The target is a bacterial ADP-ribosylation/crystallin J1 protein.

Target sequence: MIAPTRLYRPVGEAELALIEAAGWRAFPPRLAEQPIFYPVLNFEYAEQIARDWNSKHEDAGVGYVVEFDLTGDPTGRWPVQIAGGRTHQELWVPAEELDAFNELIDGKIRLSATYREGRMVGKAE

Starting nanobody, numbered sequentially like the target: QVQLVESGGALVQPGGSLRLSCAASGFTVRFAEMRWYRQAPGKEREWVAGMRPGGGFTSYEDSVKGRFTISRDDARNTVYLQMNSLKPEDTAVYYCNVYLGKNYWGQGTQVTVSS

Predicted complex (target, then binder):
Amino acid sequence: MIAPTRLYRPVGEAELALIEAAGWRAFPPRLAEQPIFYPVLNFEYAEQIARDWNSKHEDAGVGYVVEFDLTGDPTGRWPVQIAGGRTHQELWVPAEELDAFNELIDGKIRLSATYREGRMVGKAE
Amino acid sequence: QVQLVESGGALVQPGGSLRLSCAASGFTVRFAEMRWYRQAPGKEREWVAGMRPGGGFTSYEDSVKGRFTISRDDARNTVYLQMNSLKPEDTAVYYCNVYLGKNYWGQGTQVTVSS
């Protein structure tokens, strides 16, 4: 029996709103020029991006980390990629495969942390 | 057609600096994670630096952190690797890389650090 795969994603306000509009069950389709969806395997990696980039460089001044579980083992289809140090693990999901990725989401996508201006301002339990 | 062309490799002395360029075509560098790899003779290709799409969150392999800087010029569709405080162990062929459903690589540019 394979344990569920927990994943994370740093998102800005616009993407979070679309996740909410989808009932917290799916990530939004990629824009036409966005070829790859980049979920990450470590909270700390998602936190670095949301805190240090989204919360400082987006118009809303806020960044979020969301977390979710996938049924089964997604790494056969989308192998784990190491994009930096050992904790910088991510999947590379082509935009045209995002519908299939979304179908694997077990339950809801959950808001895990909120950041403003480089500081955590909320953390879910 | 996706194409990556690296340039800027040279022979430099230890402690020197170089700036590598990766001119991209067939896609927009702003919307993809752009990466630099290097390969020394007889060794496996290793990841050096990466830049995520959009605002460009950057990350680096530990041995180059603080010495190398990845950057991007969206108007020229070009990615750079600024390499400072070069050491002999930085000697390698440097490759630009993007994944767009499959991996695309440039032909590489040779960097040699030798006294």

All structures and binding outcomes here are predictions from modeled complexes, not measurements.

The first trial makes two replacements in the binder, Glu33→Ala in CDR1 and Tyr99→Phe in CDR3. Predicted affinity falls below that of the incumbent, the best design so far. Glu33 originally touches target Tyr38 and hydrogen-bonds to it through the backbone, while Tyr99 rests on target Ile36 and Trp92. The variant has no reliable pose, so its contacts are unknown.

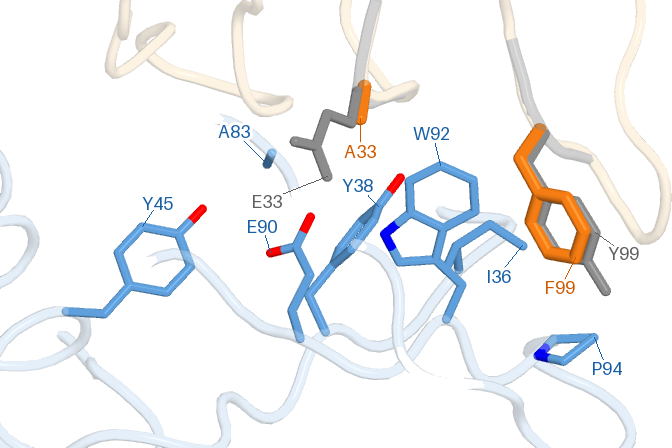
Glu33→Ala and Tyr99→Phe near target Tyr38, Glu90 and Trp92, with old side chains gray, new ones orange and target residues blue. These views use one predicted model apiece and draw its polar contacts as dashes; the description keeps to bonds found in a majority of the models.

With Phe57→Leu in CDR2 and Leu100→Asn in CDR3, the modeled grip loosens sharply. Phe57 lies against target Tyr45, Gln48 and Ile49, and Leu100 against Pro35. Both replacements give up nonpolar surface, which may matter, but the variant cannot be placed with confidence.

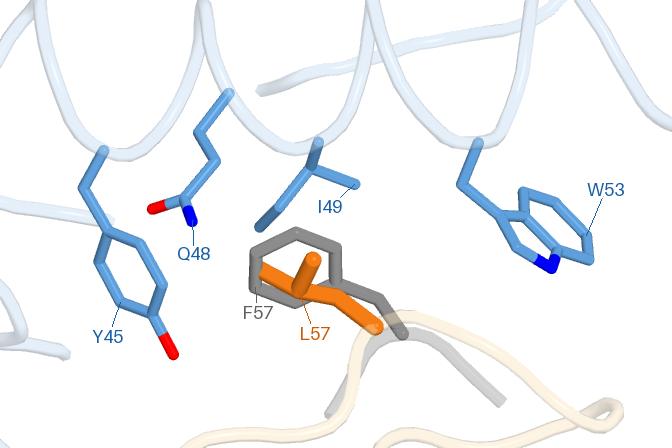
Phe57→Leu beside target Tyr45, Gln48, Ile49 and Trp53.

Arg35→Met in CDR1, together with Tyr99→Trp, renders the binder much less sticky in the prediction. Both original residues lean on target Trp92, so the pair disturbs that ring's neighbors twice over. No dependable pose emerges to show which change matters.

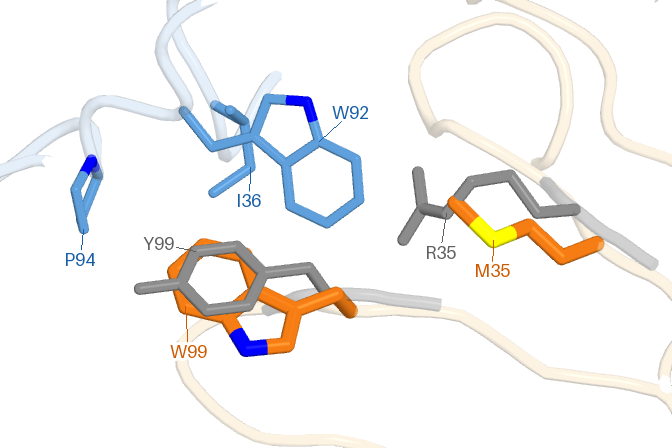
Tyr99→Trp and Arg35→Met near target Ile36, Trp92 and Pro94.

After Arg52→Thr in CDR2 and Tyr99→Arg, computed affinity stands far below the incumbent's. Arg52 touches target Ile49 and forms a salt bridge with Glu90, though it also lies near the like-charged Arg9. Threonine cannot supply that bridge, a plausible cost, although the variant's placement is uncertain.

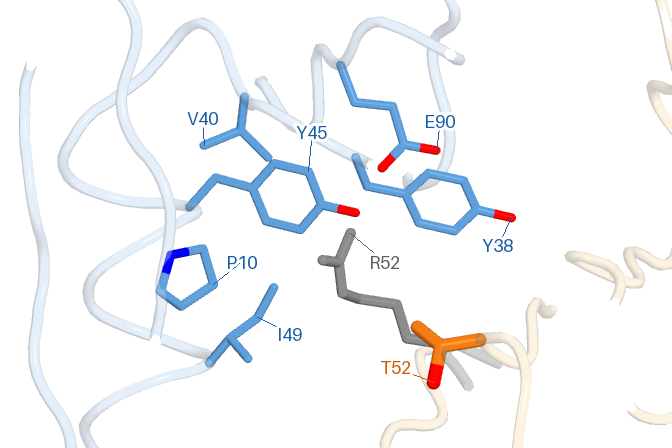
Arg52→Thr among target Tyr38, Tyr45, Ile49 and Glu90.

The next trial pairs Phe31→Met with Ala32→Val in CDR1, and the predicted grip tightens greatly. Met31 keeps phenylalanine's contact with target Glu33 but loses Gln34. Where Ala32 only grazes target Tyr38, Val32 settles against Pro35. A branched hydrocarbon suits a proline ring and may explain the gain, though neither replacement is tested alone. Both carry forward.

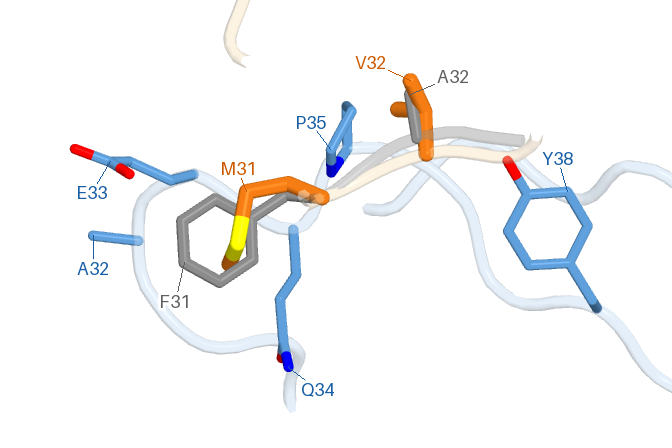
Phe31→Met and Ala32→Val beside target Glu33, Gln34, Pro35 and Tyr38.

Three CDR2 replacements, Arg52→Lys, Pro53→Leu and Gly54→Tyr, leave the binder less sticky in the model. Lys52 retains the bridge to target Glu90 and trades Ile49 for packing and a hydrogen bond with Tyr45. Leu53 touches target Tyr38 as proline does, and Tyr54 builds a faint contact with Trp53 into a full one. These contacts do not explain the decline.

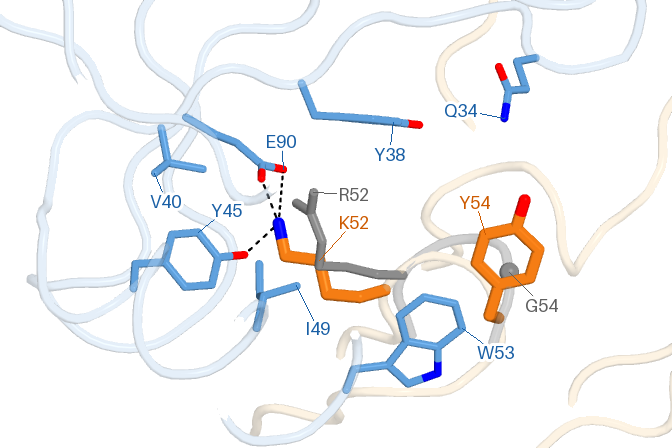
Arg52→Lys and Gly54→Tyr near target Tyr45, Ile49, Trp53 and Glu90.

Following Arg52→Asn and Phe57→Ser, predicted affinity sits well below the incumbent's, with no trustworthy pose. Small polar side chains probably cannot replace arginine's bridge to target Glu90 or phenylalanine's cover of Gln48, Ile49 and Trp53.

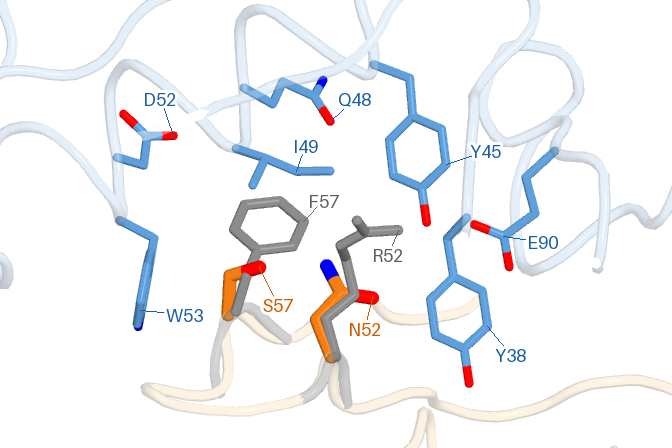
Arg52→Asn and Phe57→Ser, overlaid on the earlier design's pose, near target Gln48, Ile49, Trp53 and Glu90.

The modeled grip of the Val32→Thr, Glu33→Thr and Gly54→Asn variant loosens considerably. Thr32 still meets target Pro35, and Asn54, like glycine, only brushes Trp53. Thr33 keeps the contacts with target Tyr38, adds a hydrogen bond to it and removes a negative charge near Glu90. That all looks harmless or helpful, though placing a hydroxyl against Pro35 may carry a cost.

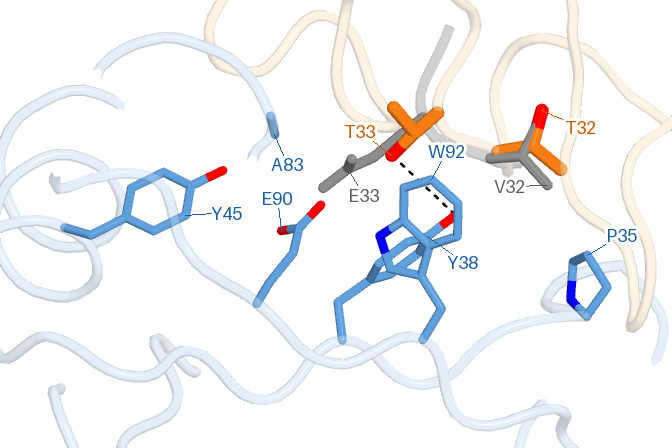
Glu33→Thr and Val32→Thr near target Pro35, Tyr38 and Glu90.

Gly56→Tyr in CDR2 and Gly101→Met in CDR3 make the binder less sticky, by prediction. The glycines hardly reach the target, whereas Tyr56 presses on its Trp53 and Met101 on its Pro94. The added contact does not account for the result; perhaps the loops need glycine's conformational freedom.

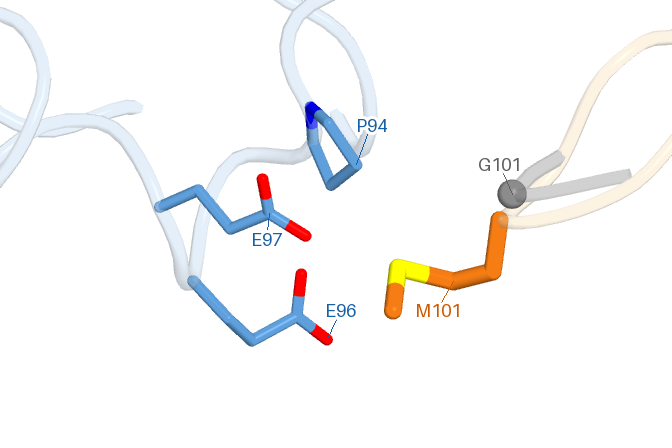
Gly101→Met beside target Pro94, Glu96 and Glu97.

With Glu33→Phe and Phe57→Leu, computed affinity rises above the incumbent's. Phe33 preserves the backbone hydrogen bond to target Tyr38 and nestles among Tyr38, Ala83, Glu90 and Trp92. The ring plausibly fills this partly aromatic pocket while removing charge repulsion with Glu90. Leu57 keeps target Gln48 but lets go of Ile49 and Trp53. Elsewhere, binder Arg35 gains a hydrogen bond to the backbone of target Ile82, and framework Trp47 packs against that same residue. Both replacements are kept.

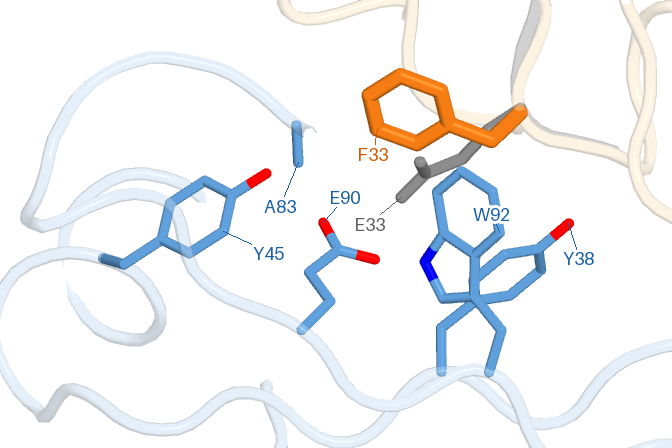
Glu33→Phe among target Tyr38, Ala83, Glu90 and Trp92.

Under Arg52→Lys and Gly54→Pro, the predicted grip slackens markedly. Lysine keeps the bridge to target Glu90 and the packing on Tyr45 and Ile49, but lacks the hydrogen bond arginine now makes to Tyr45. Pro54 gains contact with target Trp53, while both new contacts with Ile82 vanish. Positive charge alone may be insufficient at position 52, or proline may distort the loop.

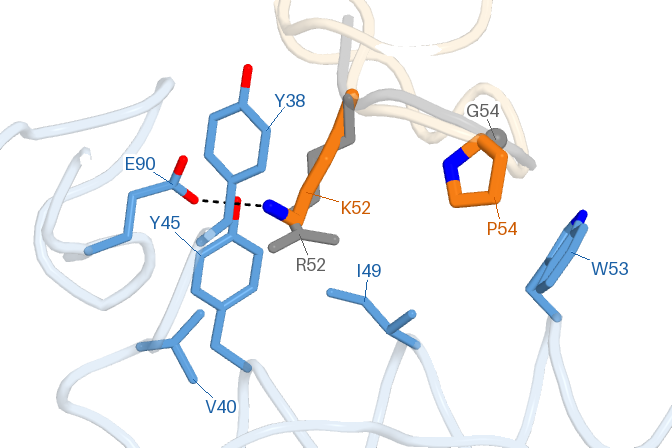
Arg52→Lys and Gly54→Pro near target Tyr45, Trp53 and Glu90.

Met31→Phe, Gly54→Asn and Gly55→Ser render the modeled binder stickier. The restored Phe31 touches target Glu33 and Gln34, just as methionine does in the incumbent, and Asn54 remains at the fringe of Trp53. Ser55 turns a glancing contact with that tryptophan into packing, which is the clearest change, though credit cannot be separated. All three enter the incumbent.

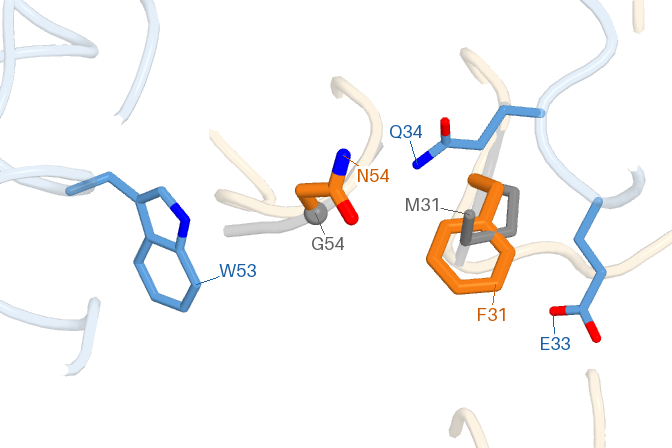
Met31→Phe and Gly54→Asn beside target Glu33, Gln34 and Trp53.

After Phe33→Leu, Arg52→Leu and Asn54→Lys, expected affinity drops far below the incumbent's, and the pose becomes uncertain. Position 33 loses the ring that sits between target Tyr38 and Trp92. Leu52 can reproduce neither arginine's bridge to Glu90 nor its hydrogen bonds, which now reach Tyr45 and the Tyr38 backbone. Either loss could matter more than the peripheral change at 54.

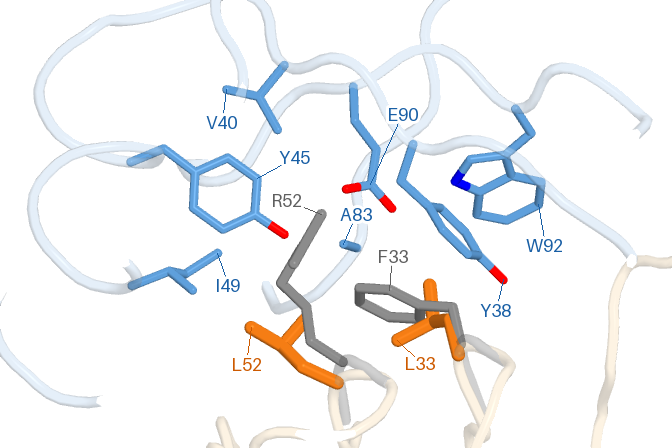
Phe33→Leu and Arg52→Leu near target Tyr38, Tyr45, Glu90 and Trp92.

The Leu57→Phe and Tyr99→Gln variant has a much looser predicted grip. Phe57 keeps target Gln48 and regains Ile49 and Trp53, but gives up Tyr45, as does the packing of binder Arg52. Gln99 holds on to target Trp92 and loses Ile36. Since earlier incumbents accommodate Phe57, the missing tyrosine is a reasonable suspect.

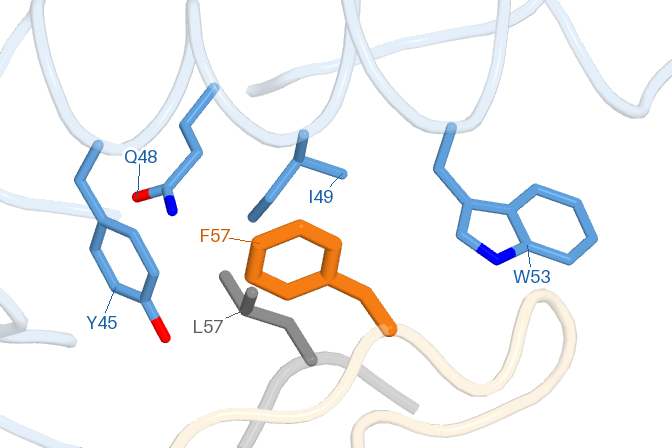
Leu57→Phe beside target Tyr45, Gln48, Ile49 and Trp53.

Arg52→Tyr, Leu57→Ile and Tyr99→Val leave the binder far less sticky in the calculation, without a credible pose. The replacements remove the charge facing target Glu90, reshape the side chain against Tyr45 and Gln48, and shrink the one spanning Ile36 and Trp92. Their individual effects remain unknown.

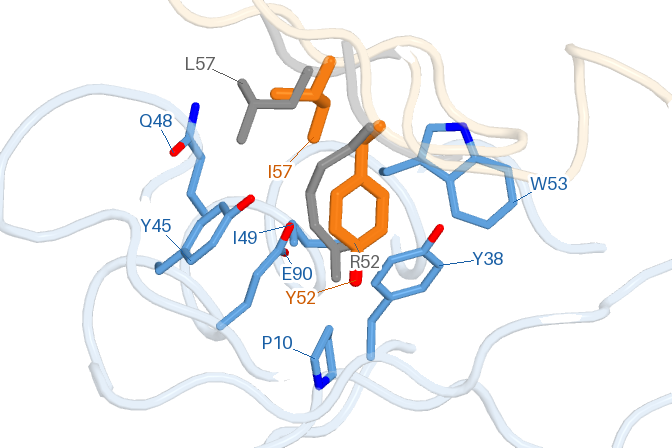
Arg52→Tyr and Leu57→Ile near target Tyr45, Gln48, Ile49 and Glu90.

With Val32→Ala, Phe33→Thr and Leu57→Phe, predicted affinity lies far beneath the incumbent's. The smaller CDR1 side chains probably cover less of target Pro35 and the pocket beside Tyr38, while position 57 again changes shape next to Tyr45. The model is too uncertain to confirm this.

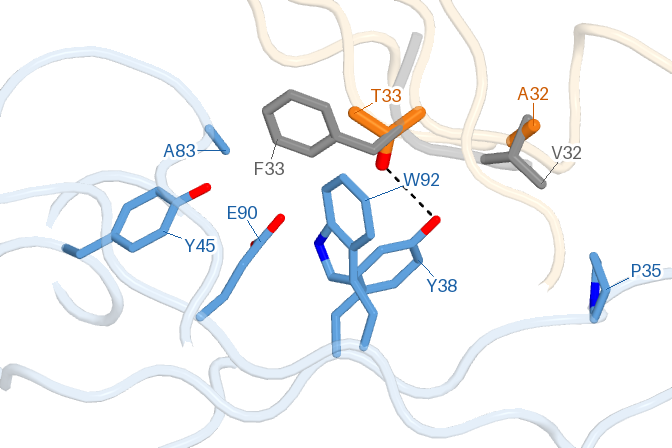
Phe33→Thr and Val32→Ala near target Pro35, Tyr38 and Trp92.

The best design overall comes from the twelfth trial, with a confidently modeled interface and much stronger predicted binding than the start. It differs by Ala32→Val, Glu33→Phe, Gly54→Asn, Gly55→Ser and Phe57→Leu.

Final sequence: QVQLVESGGALVQPGGSLRLSCAASGFTVRFVFMRWYRQAPGKEREWVAGMRPNSGLTSYEDSVKGRFTISRDDARNTVYLQMNSLKPEDTAVYYCNVYLGKNYWGQGTQVTVSS

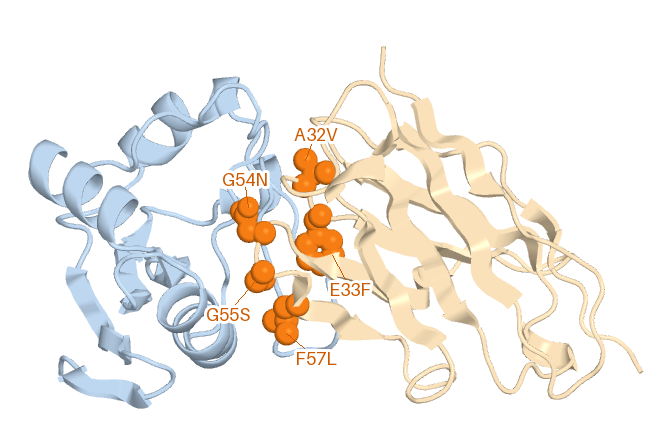
The final complex, with the target pale blue, the binder pale orange and side chains that differ from the start as orange spheres.

For this target, the predictions favor nonpolar packing from CDR1 alongside a polar anchor in CDR2. Binder position 32 suits valine against target Pro35, and position 33 suits an aromatic ring among Tyr38, Ala83, Glu90 and Trp92. Arginine at 52 combines the Glu90 salt bridge with hydrogen bonds to Tyr45 and the Tyr38 backbone, and tyrosine at 99 spans Ile36 and Trp92. Every variant that replaces Arg52 or Tyr99 fares worse, although each also carries other changes.

Around that core, the models favor keeping binder Arg35 and Trp47 at target Ile82, Ser59 bonded to the Ala83 backbone, Pro53 on Tyr38 and Leu100 on Pro35. Binder position 31 accepts phenylalanine or methionine, position 57 accepts leucine or phenylalanine depending on its neighbors, and a small serine at 55 is enough to reach target Trp53. The predictions argue against small polar residues at binder positions 32, 33 and 57, and against bulky ones at 54, 56 and 101, where extra contact comes with no gain in computed affinity.